# Side-chain swaps in a minibinder for a MurR/RpiR regulator

The target is a MurR/RpiR family transcriptional regulator from an unclassified Rhizobium, or possibly one domain of it.

Target sequence: MVRAQSRLCAPKDLEAFRQMIATRLLVFPDRSERVARLALDRPEAIAFGTLQSVARECAVANTTVFRAAQAAGFDGFADFRMMFIRHVRSRHKEK

Starting binder: MSSSESARKIMEAIDKAFEAFDRAMEELIELVEKIPDPKERERLFILLLDIMETIVQGYIEGRREVRRAAARQ

This is the structural model for those sequences.
């Protein structure tokens, strides 16, 4: 039997993601740091973005965006994006 | 055709459908941004976020199920 597993330590929400970066539990080397910075500065750019639009905005290759999502503990960009969709949704609902 | 090859073709089709959804969502966001009433604009953005969450979650699950089905003993 093969058990499907996602990456360990994927942050539950944007605040956890921010803390993991601040405490250096997550480190994004080279160009992948641009993806992390965009995600922290403008989470809606990830939520409403695509792999291609995020890569374009960060001036990186598509594979760099995908690898940044995996480095953060997600299976891929869609899983990474879901955290931001939920964050933006909660901001609109809460205020 | 092997089940591994079938899974890859199904995965490809799912990915194509999701790309079409993203293009449509981009157009919808642009249309909603043009609505002059700020309360209706905000209400419709929340609706779009609900649609996005549902579809993105379905995409994630769909790929996971195809991958699981392709696994062999």
């Amino acid at each position: 039997m093969v058990r499907a597993q996602s990456r360990l330590c994927a942050p539950k929400d944007l605040e956890a993601f921010r803390q993991m970066i601040a405490t250096r539990l997550l480190v994004f080397p080279d160009r992948s740091e641009r993806v992390a910075r965009l995600a922290l500065d403008r989470p809606e750019a990830i939520a409403f973005g695509t792999l291609q639009s995020v890569a374009r905005e960060c001036a990186v290759a598509n594979t760099t965006v995908f690898r940044a999502a995996q480095a953060a503990g997600f299976d891929g960009f869609a899983d990474f994006r879901m955290m931001f969709i939920r964050h933006v949704r909660s901001r609109h609902k809460e205020k | 055709m092997s089940s591994s090859e079938s899974a890859r073709k199904i995965m490809e089709a799912i990915d194509k459908a999701f790309e079409a959804f993203d293009r449509a969502m981009e157009e919808l966001i642009e249309l909603v941004e043009k609505i002059p009433d700020p309360k209706e604009r905000e209400r419709l953005f929340i609706l779009l976020l609900d649609i996005m969450e549902t579809i993105v979650q379905g995409y994630i699950e769909g790929r996971r199920e195809v991958r699981r089905a392709a696994a062999r003993q």

All structures and effects described here come from computational prediction, and none has been measured.

## The middle of the second helix

The first design changes the binder by E to R at position 42, L to D at 49, Q to E at 57 and Q to V at 73. It scores far below the starting binder, which remains the running best. The original L49 lies against target F48, V88, R89 and H92, whereas the variant cannot be placed reliably. Putting a charge against this largely nonpolar patch is a plausible cause.

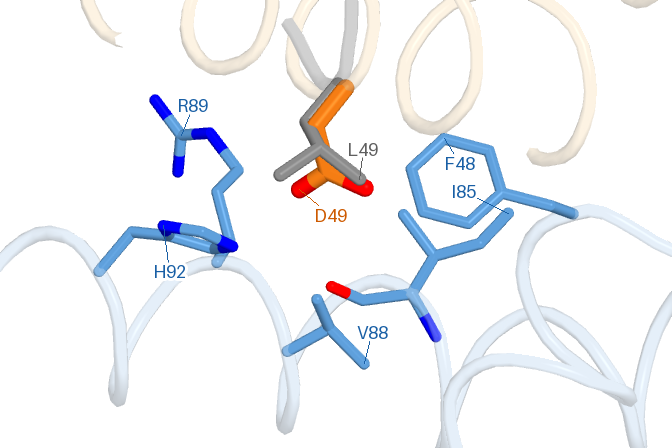
L to D at position 49, overlaid on the earlier pose near target F48, I85, V88, R89 and H92, with the old side chain gray, the new one orange and target residues blue. In every panel, a dashed line is a polar contact in that particular model; only those that persist from model to model count as bonds in the text.

With K to E at position 16, D to N at 22, I to M at 46 and E to A at 53, predicted binding is stronger, and this design becomes the running best. Position 53 gives up its contact with target M82 and its salt bridges to R86 and R89, leaving alanine resting against R89. N22 stays on target T50 and exchanges a salt bridge to R81 for a hydrogen bond. M46 retains the contact with target H92, and position 16 lies outside the interface. The lost charge pairs appear dispensable, although no single swap can be credited.

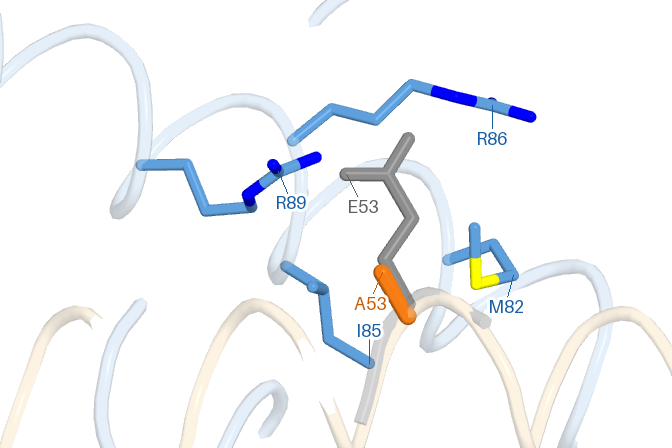
E to A at position 53, beside target M82, I85, R86 and R89.

Swapping P to G at position 36, F to K at 45 and G to A at 62 is predicted to improve binding, and all three are carried forward. Unlike the phenylalanine, K45 lies against target F48, presumably using its long aliphatic stem. Binder M46 also reaches F48, and L49 takes up the contact with target I85 that M52 loses. Positions 36 and 62 stay clear of the target, though alanine may stabilize the helix better than glycine.

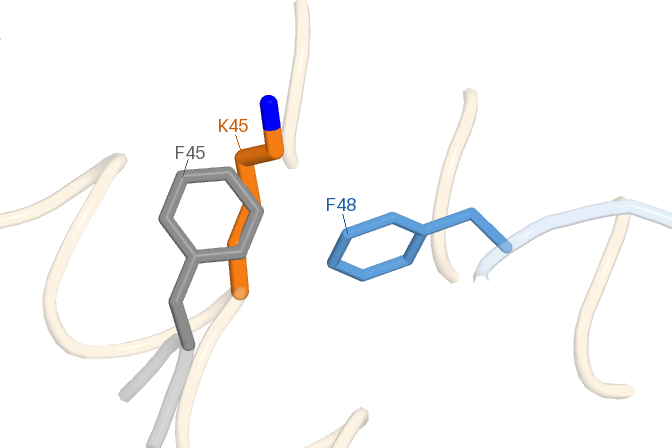
F to K at position 45, beside target F48.

The next design combines F to W at position 18, L to V at 49, Y to H at 59 and I to V at 60. It is expected to be a much weaker binder than the running best. No dependable complex emerges. Valine may be too short to span target F48, I85, V88 and R89 as L49 does, but the binder's contacts from Y59 and I60 to target A78 are also at risk.

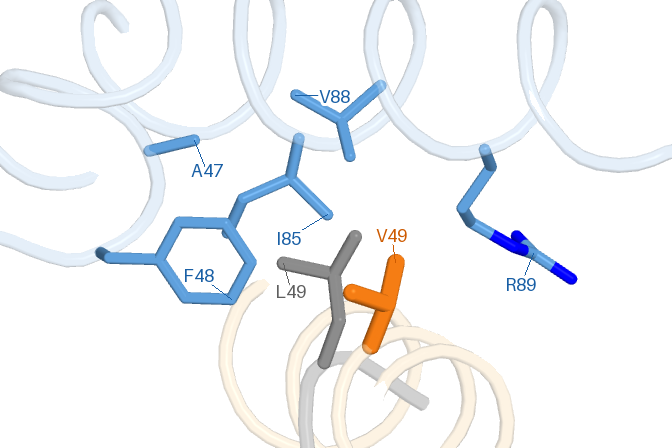
L to V at position 49, among target A47, F48, I85, V88 and R89.

## Around target F48 and R81

M to H at position 25, M to A at 52 and G to A at 58 together score level with the running best and are not retained. Previously out of contact, position 25 now hydrogen-bonds to target R81 and the backbone of F48. Position 52 leaves F48 and only grazes R81, while binder L49 reaches target A47. Binder M46 loses target F48 and V56 loses I85, which may offset the gains.

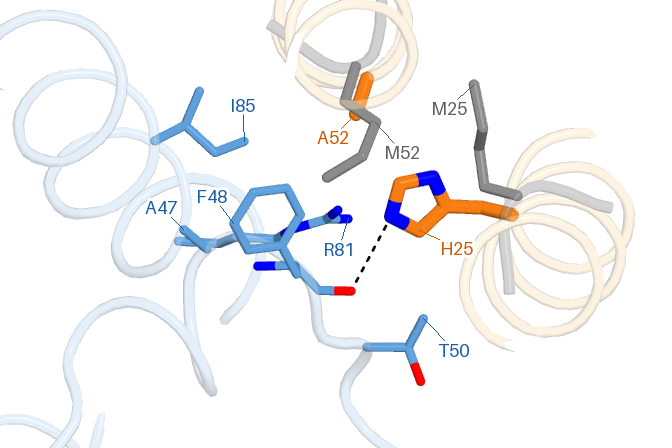
M to A at position 52 and M to H at 25, near target A47, F48, T50, R81 and I85.

Predicted binding is also essentially unchanged by G to E at position 36, M to A at 52 and A to N at 53. N53 adds target I85 to the existing R89 contact, and the loop position 36 remains away from the target. Shortening position 52 again removes its contact with target F48 and brings L49 onto A47, suggesting that the leucine compensates.

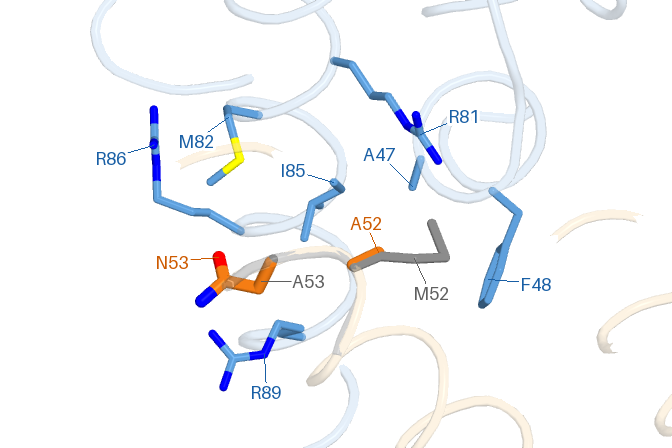
A to N at position 53 and M to A at 52, near target F48, R81, I85 and R89.

A design with E to R at position 27, L to E at 31, K to G at 39 and M to A at 52 is about as likely to bind as the running best, by the model. Only position 52 is at the interface, and the same exchange of target F48 for an L49 contact with A47 recurs. The methionine seems unnecessary.

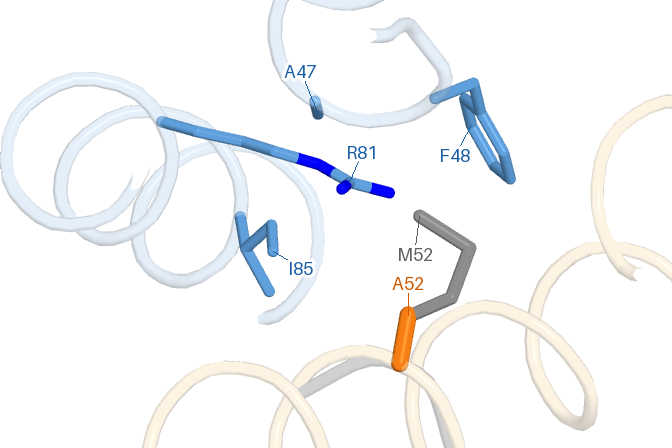
M to A at position 52, near target A47, F48, R81 and I85.

## The nonpolar face and its charged rim

E to R at position 26, L to F at 49 and R to L at 64 are predicted to impair binding severely. The binder's placement becomes uncertain. In the running best, E26 pairs with target R56 and R64 with target D79, and neither replacement can form that salt bridge. A rigid ring may also fit poorly where L49 sits.

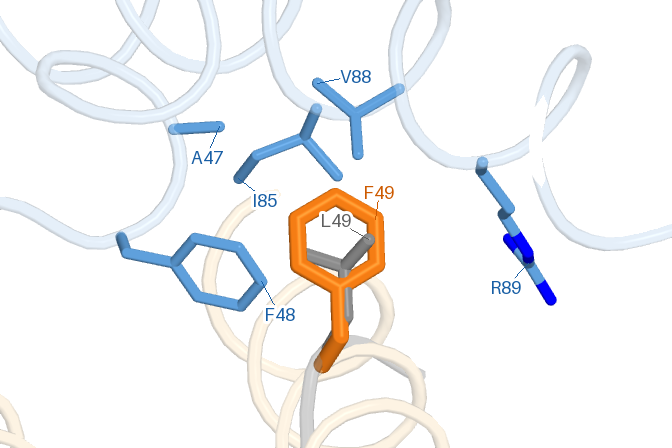
L to F at position 49, among target A47, F48, I85, V88 and R89.

Predicted binding is far weaker with L to V at position 49, V to M at 56 and Q to F at 57. There is no trustworthy pose to inspect. Besides shortening position 49, the design lengthens V56, which nestles against target A78, M82 and I85, and enlarges Q57 at the margin of target M82 and R86. Either change could crowd the helices.

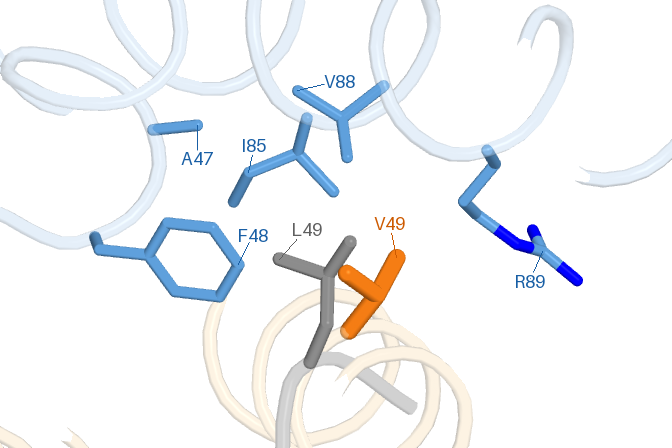
L to V at position 49, with target A47, F48, I85, V88 and R89.

The combination of F to S at position 18, I to F at 29, M to L at 46 and L to F at 49 scores far below the running best. Binder I29, M46 and L49 all meet target F48, so reshaping them together may disrupt their shared fit. The model finds no convincing arrangement that could confirm this.

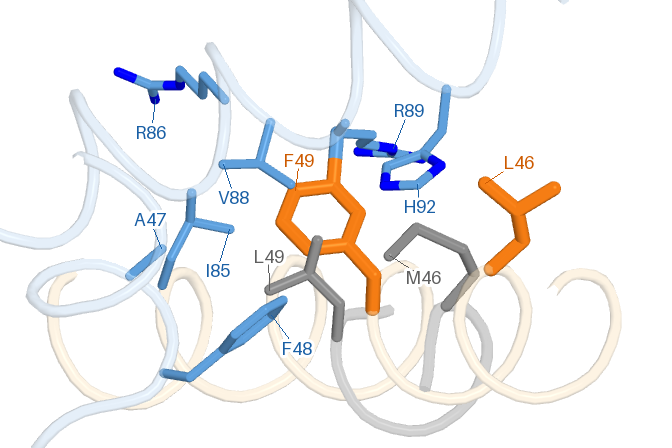
L to F at position 49 and M to L at 46, near target F48, I85, V88, R89 and H92.

D to W at position 50, Q to N at 57 and R to L at 64 make binding much less likely, by the model. W50 still touches target R89 but cannot pair with its charge, and L64 loses target D79 altogether. N57 settles against target M82, while V56 loses A78. The missing salt bridges are a reasonable explanation, although their separate contributions are unknown.

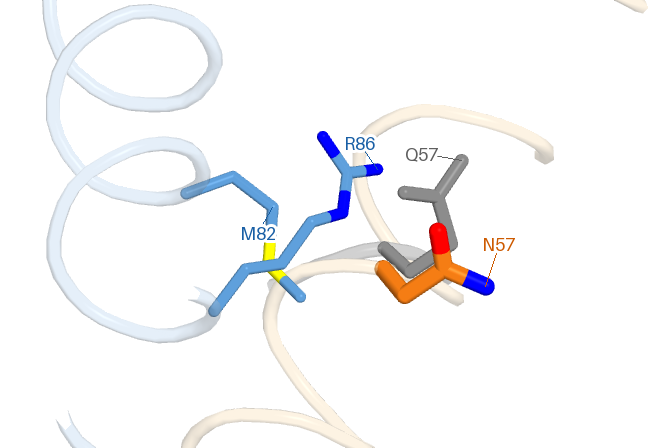
Q to N at position 57, beside target M82 and R86.

With A to S at position 53, I to V at 60 and R to A at 72, the design scores below the running best. S53 adds a hydrogen bond to target R89, V60 keeps the isoleucine's contacts with target A78 and D79, and position 72 touches the target in neither form. These contacts do not explain the decline.

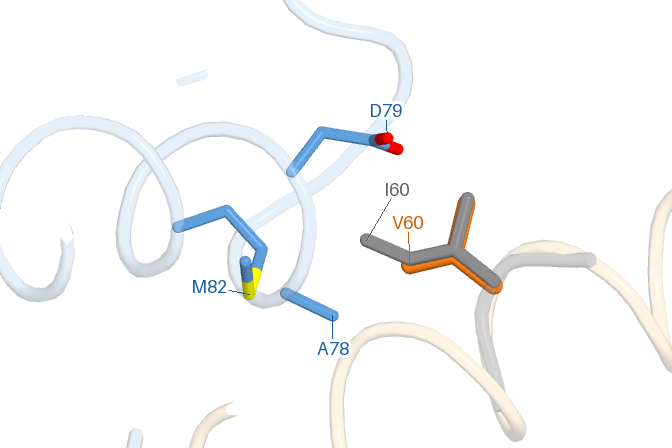
I to V at position 60, near target A78, D79 and M82.

A much weaker binder is expected from I to E at position 29, V to F at 56, Y to F at 59 and I to R at 60. The complex is not modelled with confidence. E29 would put a charge against target F48, while F56 and R60 would add bulk around target A78, where smaller nonpolar side chains fit before.

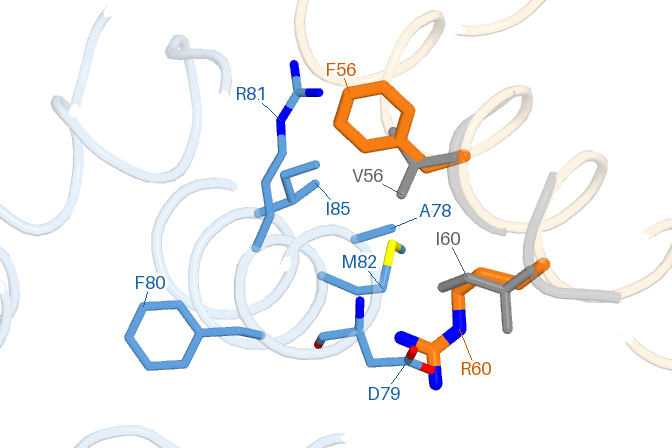
V to F at position 56 and I to R at 60, overlaid on the earlier pose near target A78, D79, M82 and I85.

## Position 49 and its neighbors

S to Q at position 6, E to D at 19, M to A at 52 and R to A at 67 leave predicted binding about the same. Positions 6 and 19 make no lasting target contact, and R67 only brushes target D75, so its removal plausibly costs little. A52 again withdraws from target F48 as L49 gains A47.

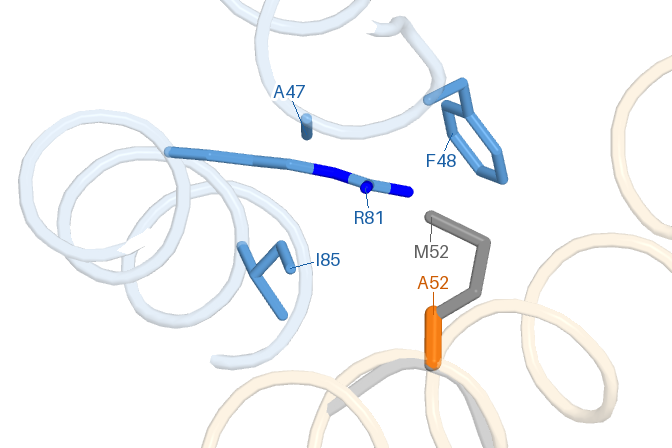
M to A at position 52, with target A47, F48, R81 and I85.

Swapping K to V at position 45, L to Y at 49 and A to W at 53 is predicted to impair binding greatly. Y49 keeps target F48, V88 and R89 but trades I85 for H92, and W53 spreads over target M82, I85, R86 and R89. Meanwhile binder positions 45 and 46 lose target F48, E26 loses R56 and V56 loses A78. The large rings may push the binder out of its former seat.

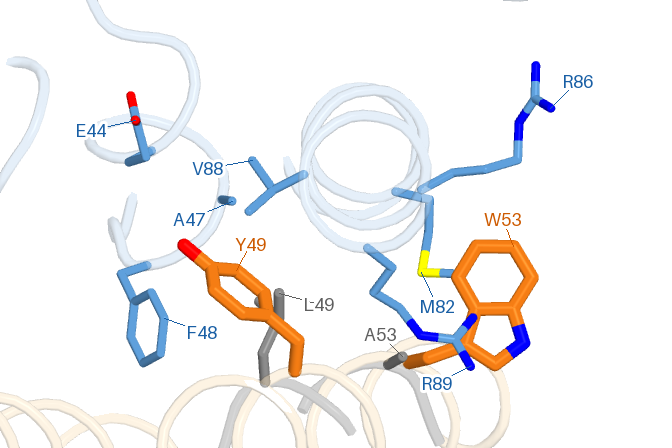
L to Y at position 49 and A to W at 53, near target F48, M82, R86, V88 and R89.

N to L at position 22, M to R at 46 and L to M at 49 give far weaker predicted binding. No reliable pose is found. Leucine cannot reproduce the N22 hydrogen bond to target R81, and R46 brings positive charge near target R89. Even the mild change at position 49 may matter, but it is not isolated here.

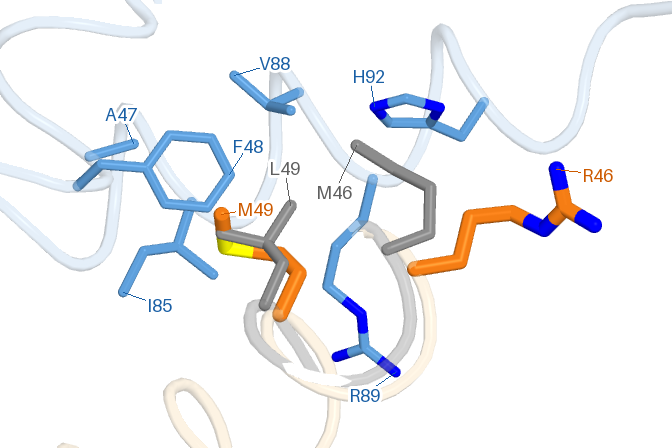
L to M at position 49 and M to R at 46, near target F48, I85, V88, R89 and H92.

A to L at position 7, E to R at 12, I to L at 29 and M to A at 52 score above the running best and are kept. L29 preserves the contact with target F48, A52 skims target R81 and I85, and L49 reaches A47. Since earlier designs containing A52 were neutral, the gain may involve a better fit of L29 or indirect effects from positions 7 and 12, which lie outside the interface.

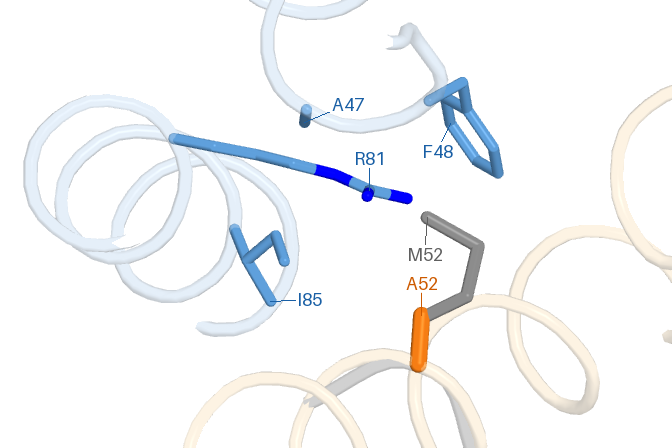
M to A at position 52, beside target A47, F48, R81 and I85.

## What the target asks of a binder

This last design is the best overall, scoring far above the starting binder with a confidently predicted interface.

Final binder: MSSSESLRKIMRAIDEAFEAFNRAMEELLELVEKIGDPKERERLKMLLLDIAATIVQGYIEARREVRRAAARQ

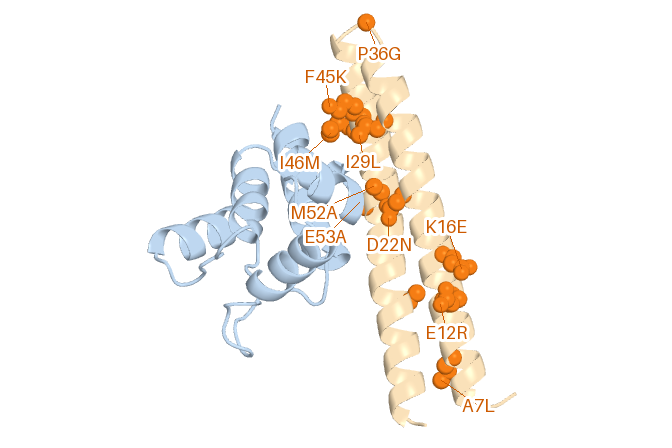
The final complex, with the target pale blue, the binder pale orange and side chains that differ from the start as orange spheres.

The predictions favor leucine at binder position 49, against target A47, F48, I85, V88 and R89. Every design replacing it scores far lower, though always alongside other swaps. Binder L29, K45 and M46 complete an aliphatic surround for target F48, and alanine suffices at positions 52 and 53. Further along, binder V56, Y59 and I60 cover target A78, with V56 extending to M82 and I85.

At the rim, the favored binder pairs E26 with target R56, D50 with R89 and R64 with D79, while N22 hydrogen-bonds to R81. The predictions argue against losing these partners, placing new acidic groups against target F48, or crowding positions 49, 53 and 56 with aromatic rings.